# Nanobody design against a head decoration protein from Pseudomonadota

Target, the head decoration protein: MPNVITESRRTAEFLISEANGHRSREEVTVTGGAYTPGTVLGRVTTSGKHTIHDPTAEDGSETAVAVLHAVVDASDGDRRATIIARDAEVNGLALSWFDGATDPQKAAGVADLAAVGIIVR

Starting binder, a 126-residue nanobody (VHH): DVQLVESGGGLVQAGGSLRVSCAASGRTDSIHTMGWFRQAPGKEREFVAAILLGYDITYYADSVKGRFTISRDSAKNTVYLQMNSLKPEDTAVYYCAAGKSNGIRRGRFGEQINYWGQGTQVTVSS

Predicted complex (target, then binder):
Amino acid sequence: MPNVITESRRTAEFLISEANGHRSREEVTVTGGAYTPGTVLGRVTTSGKHTIHDPTAEDGSETAVAVLHAVVDASDGDRRATIIARDAEVNGLALSWFDGATDPQKAAGVADLAAVGIIVR
Amino acid sequence: DVQLVESGGGLVQAGGSLRVSCAASGRTDSIHTMGWFRQAPGKEREFVAAILLGYDITYYADSVKGRFTISRDSAKNTVYLQMNSLKPEDTAVYYCAAGKSNGIRRGRFGEQINYWGQGTQVTVSS
């Protein structure tokens, strides 16, 4: 039986490949919680800040646009963090989705990511 | 599936301290968050503290910040809540909670809970 306390995810554990010269990465402002590497992110339209991709949201974050590169604690204030924003291949088994996301919602998120050049394998 | 068992509740004088524990068992490999909620008679269950397992990132309700500490024992499947400077208004049944989400949304932790314990009574006398 594994322990209740699992090993932490490593930075970029989900990442299979990315574009040369850091073209795949961006530094953004993350808000709204603590998130781990591989978390699928959306962008809040009014603020430009990134938060967990919530397929039921109405603020822009209902569209998946990125994957979080490293752990970030934005639960008590916004934080700068690195995201994978384009031109990358990622391991689908290492992605973290919104709690309770259905298979169709995950599939829609995968399609969203493909639209920005992030291919889920 | 996952079973959560609280222990350590009891009666304590105002200003005192108490530590409650939550032992998790079963299929715990999918559990990424744990925390504590409490419910006083006639009130809604309210968030107390949470921990993101593996990273030991912690969160607290404003009413307990600086007085309560959530922690885990990496050698055991156990999470603790150390409650210091206790007040009569801390009197409640304390529930252990666990979630599968690999993150904690601010103000929304209750929506992320998949498993609840049976609760342990904490009573703070004036």
């Amino acid at each position: 039986m594994p322990n209740v306390i699992t090993e932490s995810r490593r930075t970029a554990e989900f990442l299979i490949s990315e574009a040369n010269g850091h073209r795949s990465r961006e530094e953004v402002t993350v808000t709204g919680g603590a998130y781990t590497p591989g978390t699928v992110l959306g962008r809040v339209t009014t603020s430009g800040k990134h938060t967990i991709h919530d397929p039921t949201a109405e603020d822009g974050s209902e569209t998946a646009v990125a994957v979080l590169h490293a752990v970030v604690d934005a639960s008590d204030g916004d934080r700068r963090a690195t995201i994978i924003a384009r031109d990358a291949e990622v391991n689908g088994l290492a992605l973290s989705w919104f709690d309770g996301a259905t298979d169709p919602q995950k599939a829609a998120g995968v399609a969203d990511l493909a639209a920005v050049g992030i291919i889920v394998r | 599936d996952v079973q959560l068992v609280e222990s350590g509740g009891g009666l304590v004088q105002a200003g005192g301290s108490l530590r409650v524990s939550c032992a998790a068992s079963g299929r715990t490999d999918s559990i990424h968050t744990m925390g504590w909620f409490r419910q006083a008679p006639g009130k809604e269950r309210e968030f107390v503290a949470a921990i993101l397992l593996g990273y030991d990132i912690t969160y607290y309700a404003d009413s307990v910040k600086g007085r309560f500490t959530i922690s885990r024992d990496s050698a055991k499947n156990t999470v603790y809540l150390q409650m210091n400077s206790l007040k009569p208004e801390d009197t409640a049944v304390y529930y252990c909670a666990a979630g599968k989400s690999n993150g904690i949304r601010r103000g929304r932790f209750g929506e992320q809970i998949n498993y609840w314990g049976q609760g342990t009574q904490v009573t703070v006398s004036s």

The site centered on a target strand running from Thr31 to Tyr35, followed by Thr36 and Pro37. The binder's CDR3 loop formed backbone hydrogen bonds along this stretch and reached target Ile52, Phe98 and Asp99. CDR2 met the target's N-terminal segment, including Ile5, Ser8 and Arg9, and the loop carrying Val71, Asp73 and Ser75. Numbering is sequential along each chain and follows no antibody scheme.

All structures and binding effects described here were predicted by computation, and none was measured. Each candidate was made from the best design so far, called the parent, and compared with it. Changes always refer to binder residues.

Candidate 1. The pair p.Ser101Gly/p.Gln112Arg was strongly disfavored by the calculation. In the parent's CDR3, Ser101 lay against target Asp99 and hydrogen-bonded to it, while Gln112 only grazed the same residue. The candidate could not be placed reliably on the target, so its contacts were unknown. An arginine near an aspartate might seem attractive, but it may have fitted poorly, or the glycine may have loosened the loop.

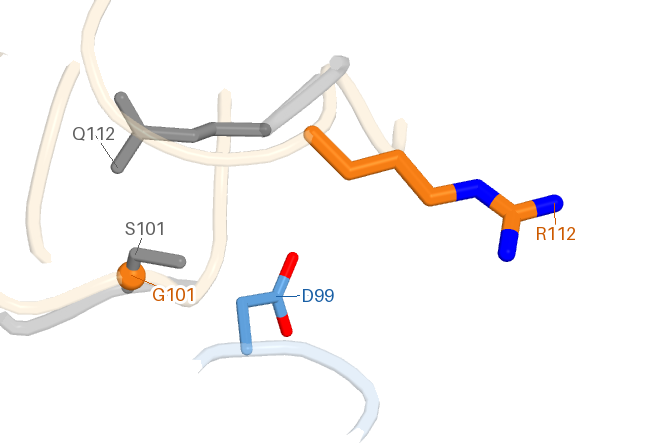
Binder changes p.Ser101Gly/p.Gln112Arg beside target Asp99, with old side chains in gray, new ones in orange and target residues in blue. Dashes in these pictures mark polar contacts in a single prediction; only those that persist from model to model count as bonds in the text.

Candidate 2. With p.Leu53Lys/p.Tyr59Lys/p.Arg105Thr, the nanobody was far less likely to bind, by the model. In CDR2, Leu53 had rested on target Ile5, and Tyr59 had hydrogen-bonded to target Asp73, Ser75 and the Ala34 backbone. In CDR3, Arg105 had covered target Ile52 and Phe98. No dependable complex emerged, plausibly because three separate contact patches were disturbed at once.

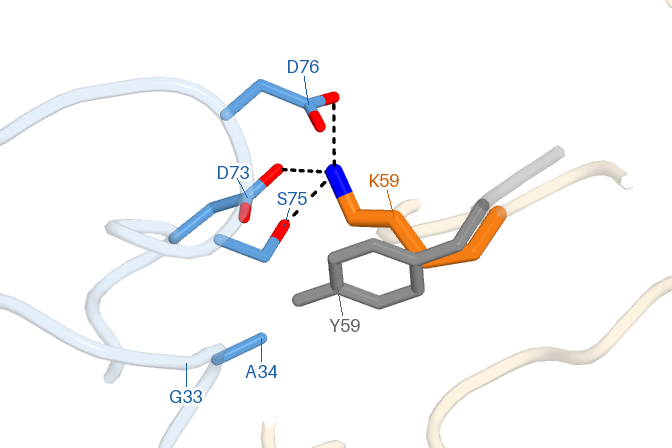
Binder change p.Tyr59Lys with target Ala34, Asp73, Ser75 and Asp76.

Candidate 3. The calculation favored p.Ser101Ala/p.Gly107Glu, and both CDR3 changes passed into the new parent. Ala101 stayed against target Asp99 without the serine's hydrogen bond, so that bond appeared dispensable. Position 107 had no lasting target contact before or after. Elsewhere, framework Lys65 gained a salt bridge to target Asp76, which may have outweighed several losses: binder Tyr59 stopped packing against target Ala34, and binder Asn102 and Arg106 gave up hydrogen bonds to target Ser96 and the Ser75 backbone, respectively. Neither change could be credited alone.

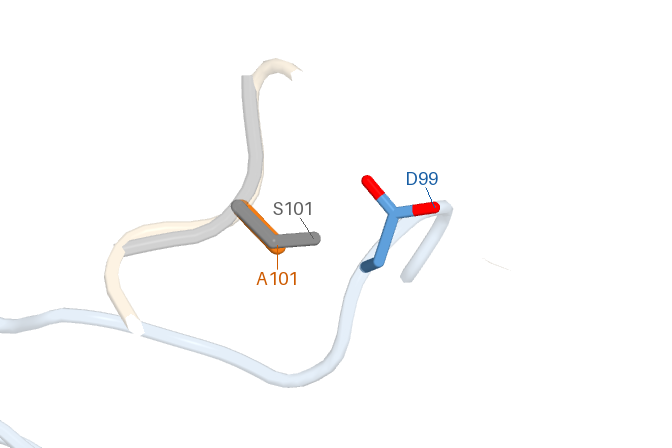
Binder change p.Ser101Ala next to target Asp99.

Candidate 4. The changes p.Lys100Leu/p.Asn114Gly made binding less likely, by the model. Both original CDR3 residues had brushed target Asp99, and neither replacement kept a steady contact. Binder Arg108 gained a salt bridge to target Asp54, while binder Arg106 lost a hydrogen bond to target Thr31. Removing a positive charge near Asp99, or adding flexibility at the base of the loop, may have cost more than the new bridge returned.

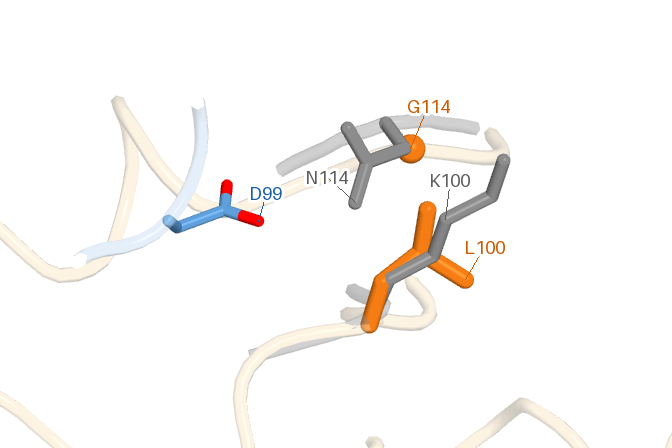
Binder changes p.Lys100Leu/p.Asn114Gly with target Asp99.

Candidate 5. Combining p.Ile31Lys/p.Leu53Pro gave a design that the calculation heavily disfavored. The backbone of Ile31, in CDR1, had hydrogen-bonded to target Thr6, and binder Leu53 had made a nonpolar contact with target Ile5. The model found no convincing placement afterward. Proline restricts the backbone and lacks an amide hydrogen, so it may have distorted CDR2, although the lysine could also have contributed.

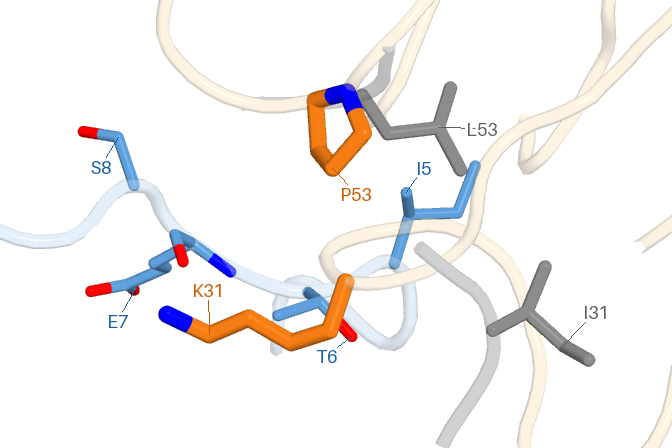
Binder changes p.Ile31Lys/p.Leu53Pro laid onto the parent's pose, with target Ile5, Thr6, Glu7 and Ser8.

Candidate 6. By the model, p.Leu53Pro/p.Gly54Arg left the nanobody much less likely to bind. These CDR2 neighbors had faced the target's N-terminal segment, Leu53 against Ile5 and Gly54 just within reach of Thr6 and Ser8. The new complex was too uncertain to interpret. A rigid proline followed by a long, charged side chain may have been incompatible with the loop's close approach to that segment.

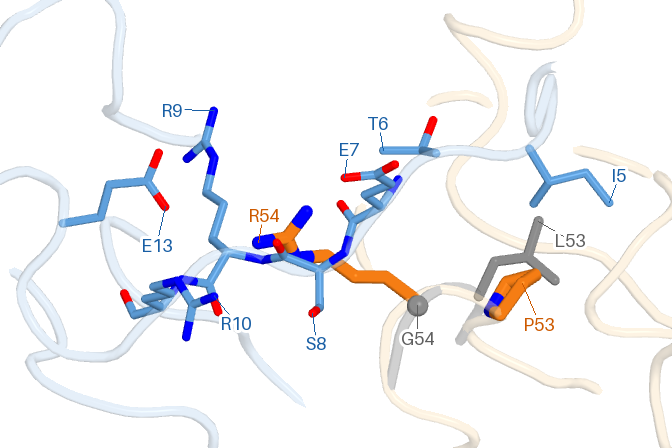
Binder changes p.Leu53Pro/p.Gly54Arg laid onto the parent's pose, with target Ile5 through Arg10 and Glu13.

Candidate 7. The changes p.His32Leu/p.Tyr55Glu were sharply disfavored by the calculation. His32 in CDR1 had leaned on target Thr6. Tyr55 in CDR2 had nestled among target Ser8, Arg9, Thr36, Pro37 and Val71 and hydrogen-bonded to the Arg9 backbone. No trustworthy pose remained. Glutamate would be expected to fill this partly nonpolar niche poorly and to resist burial, though its effect was not separated from that of Leu32.

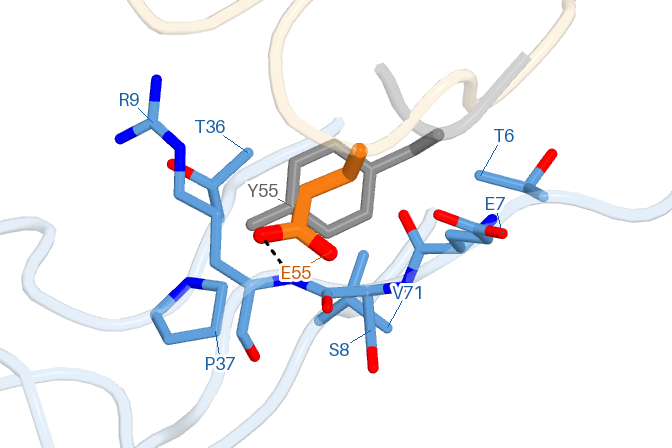
Binder change p.Tyr55Glu among target Ser8, Arg9, Thr36, Pro37 and Val71.

Candidate 8. Binding became far less likely, by the model, with p.Gly54Arg/p.Tyr59Phe. In the parent's CDR2, Gly54 had skimmed target Thr6 and Ser8, and Tyr59 had lain against target Ser75. The candidate's contacts could not be assigned with confidence. Phenylalanine removed only a hydroxyl, which made the much larger change at position 54 the likelier cause, but neither was tested alone.

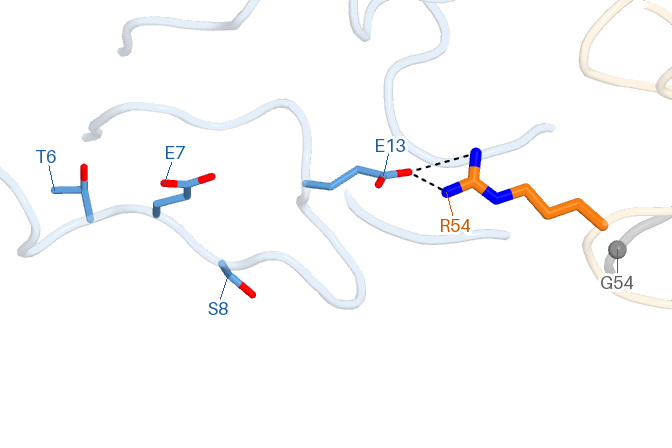
Binder change p.Gly54Arg near target Thr6, Glu7, Ser8 and Glu13.

Candidate 9. The calculation strongly disfavored p.Leu53Asn/p.Gly54Leu. The binder's nonpolar partner for target Ile5 became polar, and the glycine beside target Thr6 and Ser8 acquired a branched side chain. The model did not settle on a binding mode. Since this pair added neither charge nor proline, crowding at position 54 or lost packing at position 53 offered a reasonable explanation.

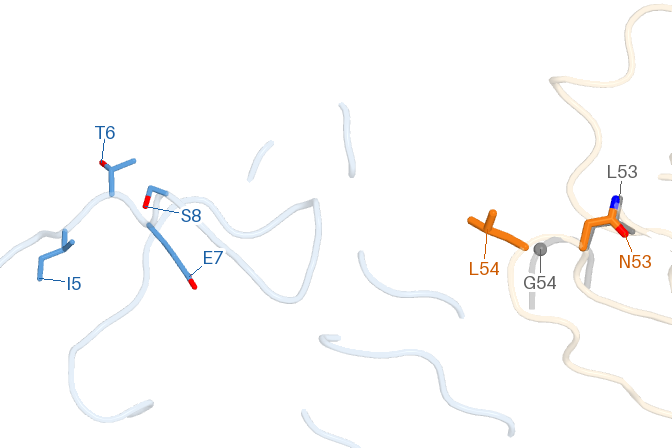
Binder changes p.Leu53Asn/p.Gly54Leu along target Ile5 through Ser8.

Candidate 10. A design carrying p.Ile31Arg/p.Ile57Leu was much less likely to bind, by the model. Binder Ile31 had bonded through its backbone to target Thr6, and Ile57 in CDR2 had sat against target Asp73. No reliable complex was obtained. The old contacts did not explain so large an effect, since arginine can make the same backbone bond and leucine differs from isoleucine only in branching.

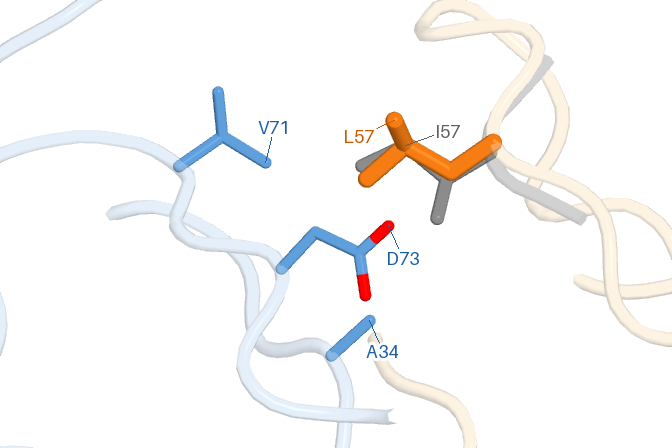
Binder change p.Ile57Leu with target Ala34, Val71 and Asp73.

Candidate 11. The calculation was essentially indifferent to p.Gly54Ser/p.Ala101Tyr, and the parent was retained. Binder Tyr101 kept the contact with target Asp99 and also reached Ile52, whereas binder Ser54 lost the glycine's faint contacts. Binder Tyr55 no longer packed against target Arg9, and binder Thr28 and Asn77 lost their contacts with target Val4. A gain in CDR3 may have balanced these losses along the target's N-terminal segment.

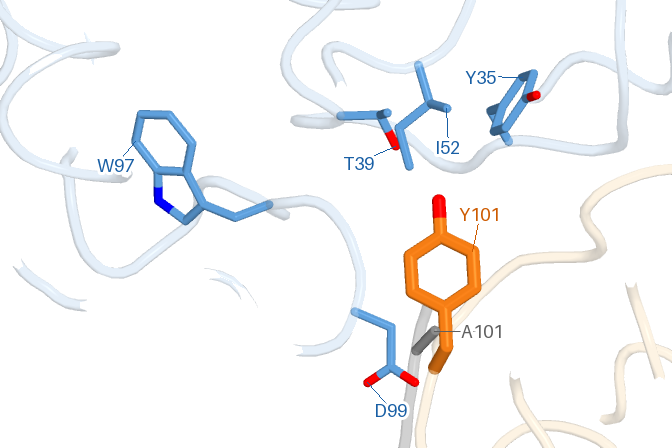
Binder change p.Ala101Tyr with target Tyr35, Ile52, Trp97 and Asp99.

Candidate 12. The CDR3 pair p.Arg106Lys/p.Glu111Tyr was heavily disfavored by the calculation. Arg106 had hydrogen-bonded to target Thr31, paired backbones with Gly32 and lain against Gly32 and Ser75. Binder Glu111 had made only marginal contact with target Asp99. The candidate had no well-defined pose. Lysine preserves the charge but lacks arginine's flat guanidinium group, whose shape may have mattered here; the tyrosine could also have upset the loop.

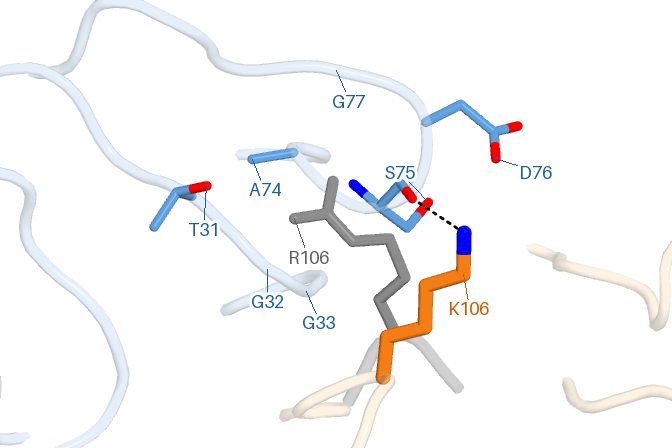
Binder change p.Arg106Lys with target Thr31, Gly32, Ser75 and Asp76.

Candidate 13. With p.Leu52Tyr/p.Arg106Lys, the model judged binding far less likely. Leu52 in CDR2 had lightly touched target Ala34 and Thr36, where a tyrosine ring may have been too bulky. Binder Arg106 had engaged target Thr31, Gly32 and Ser75, and the new arrangement could not be resolved. The lysine shared with candidate 12 suggested a need for arginine, without isolating it.

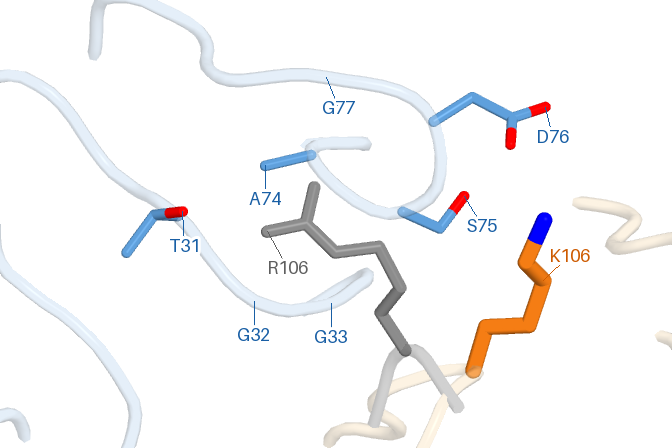
Binder change p.Arg106Lys laid onto the parent's pose, with target Thr31 through Gly33 and Ala74 through Gly77.

Candidate 14. The calculation disfavored p.Tyr55His/p.Arg106Asn by a wide margin. Binder His55 retained contact with target Ser8, Thr36 and Val71 and the bond to the Arg9 backbone, but lost packing against Arg9 and Pro37. Binder Asn106 still paired with target Gly32 and traded the Thr31 hydrogen bond for one to the Ser75 backbone. New contacts from binder Ile57 to target Ala34 and binder Arg108 to target Asp54 did not compensate. The smaller side chains probably filled their sites less completely.

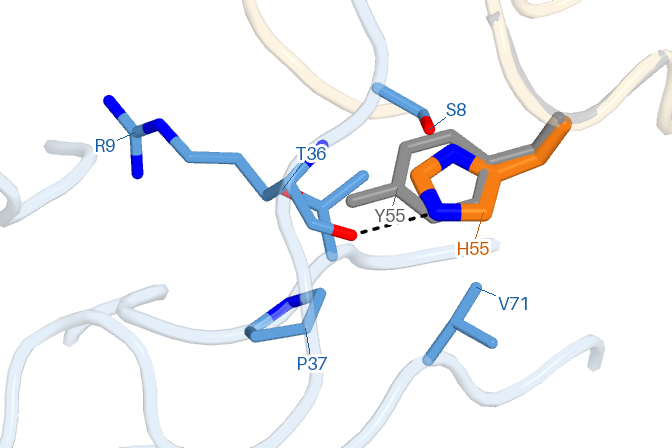
Binder change p.Tyr55His among target Ser8, Arg9, Thr36, Pro37 and Val71.

Candidate 15. The combination p.Ile31Val/p.Lys100His/p.Gly103Ile was more likely to bind, by the model, and became the parent. In CDR3, Gly103 had scarcely reached target Ala34, whereas Ile103 packed against target Tyr35 and Ile52. Binder His100 stayed at the fringe of target Asp99. In CDR1, Val31 only grazed target Thr6, without the earlier backbone bond, and Thr28 lost its bond to target Val4. Covering the hydrophobic patch was the most plausible benefit, although all three changes arrived together.

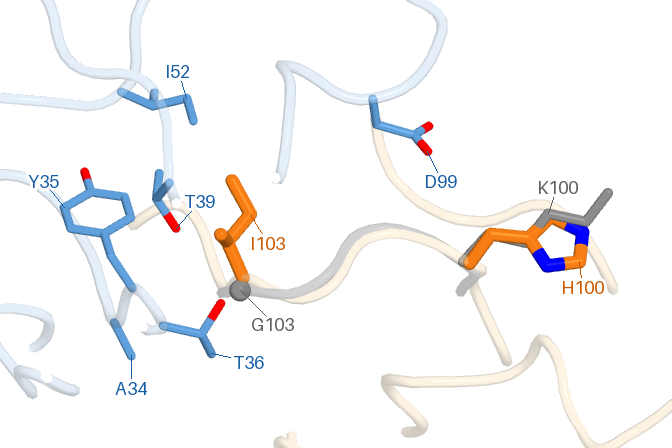
Binder changes p.Lys100His/p.Gly103Ile with target Ala34, Tyr35, Ile52 and Asp99.

Candidate 16. Introducing p.Leu53Ser/p.Ile104Phe made binding much less likely, by the model. Binder Leu53 by now only brushed target Thr6, while Ile104 in CDR3 paired backbones with target Ala34. No credible placement was found. Phenylalanine can form the same backbone bond, but its ring may have pushed the loop off the strand; alternatively, serine may have deprived CDR2 of internal support.

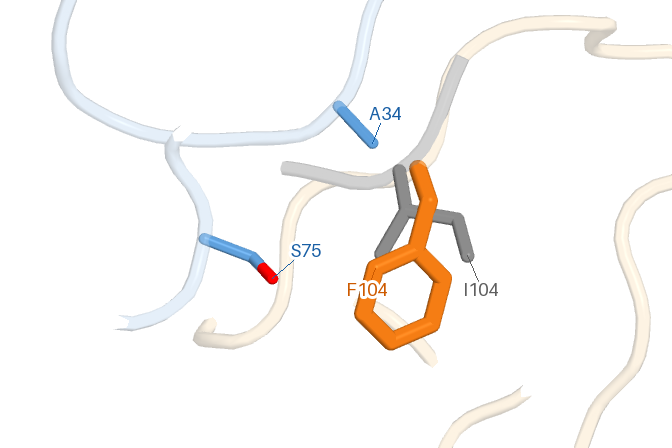
Binder change p.Ile104Phe near target Ala34 and Ser75.

Candidate 17. The pair p.Ala101Ser/p.Ile103Tyr was favored by the calculation and carried forward. Binder Tyr103 kept the contacts with target Tyr35 and Ile52, extended to Phe98 and hydrogen-bonded to the Asp99 backbone. The restored binder Ser101 touched Asp99 more lightly than alanine had, and binder Arg105 gained packing against target Asp54. An aromatic ring with a polar tip appeared to suit this hydrophobic patch and its rim, though the serine's share was unknown.

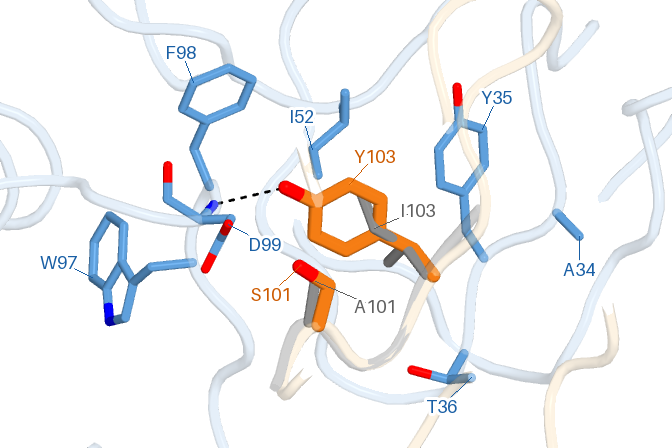
Binder changes p.Ala101Ser/p.Ile103Tyr with target Tyr35, Ile52, Phe98 and Asp99.

Candidate 18. The calculation strongly disfavored p.Arg106Phe/p.Gln112Leu. Binder Phe106 kept the arginine's contacts with target Gly32 and Ser75 and added Gly33, Ala34 and Ala74, while binder position 112 remained peripheral to target Asp99. However, the binder lost the Lys65 salt bridge to target Asp76, an Asn102 hydrogen bond to target Thr36 and the packing of Arg105 against target Phe98. The extra local contact may have come at the price of a poorer overall fit.

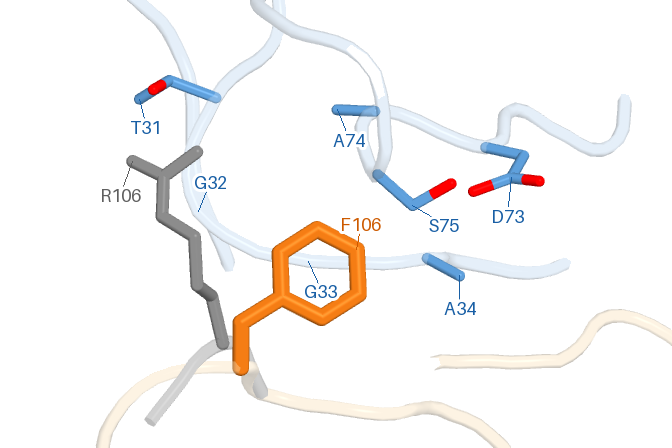
Binder change p.Arg106Phe with target Gly32, Gly33, Ala34, Ala74 and Ser75.

The best design overall was candidate 17, which differed from the start by p.Ile31Val/p.Lys100His/p.Gly103Tyr/p.Gly107Glu. By the model, it was far more likely to bind than the starting nanobody, and its interface was predicted with confidence.

Final sequence: DVQLVESGGGLVQAGGSLRVSCAASGRTDSVHTMGWFRQAPGKEREFVAAILLGYDITYYADSVKGRFTISRDSAKNTVYLQMNSLKPEDTAVYYCAAGHSNYIRRERFGEQINYWGQGTQVTVSS

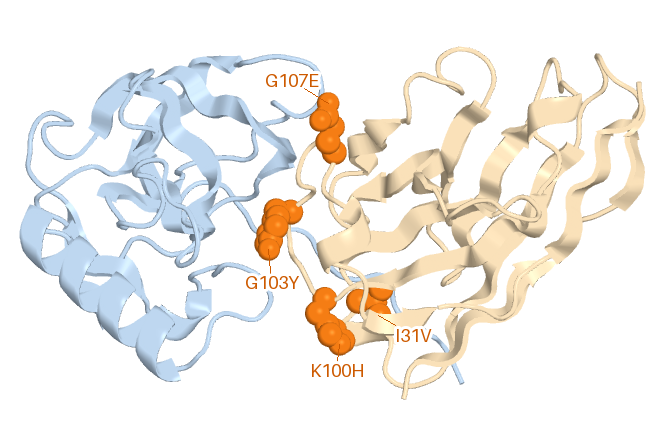
The final complex, with the target in pale blue, the binder in pale orange and side chains that differ from the start as orange spheres.

For this target, the predictions favored a CDR3 that followed the target strand, with binder Asn102, Ile104 and Arg106 bonding through their backbones to target Thr36, Ala34 and Gly32, respectively. Two binder tyrosines each combined broad packing with a hydrogen bond to the target backbone: Tyr55 among target Ser8, Arg9, Thr36, Pro37 and Val71, and Tyr103 on target Tyr35, Ile52 and Phe98. Binder Leu52, Ile57 and Tyr59 added aliphatic and aromatic packing. Basic side chains met the acidic edges, binder Lys65 at target Asp76 and binder Arg105 at target Asp54, with Arg105 also covering Ile52 and Phe98.

The predictions also favored keeping leucine at binder position 53, a small residue at 54 and arginine at 106. They disfavored candidates with a smaller residue at 55, a positive charge at 31 or phenylalanine at 104, as well as those that added contacts while weakening the central ones. Because every candidate combined changes, these preferences for individual positions remained inferences.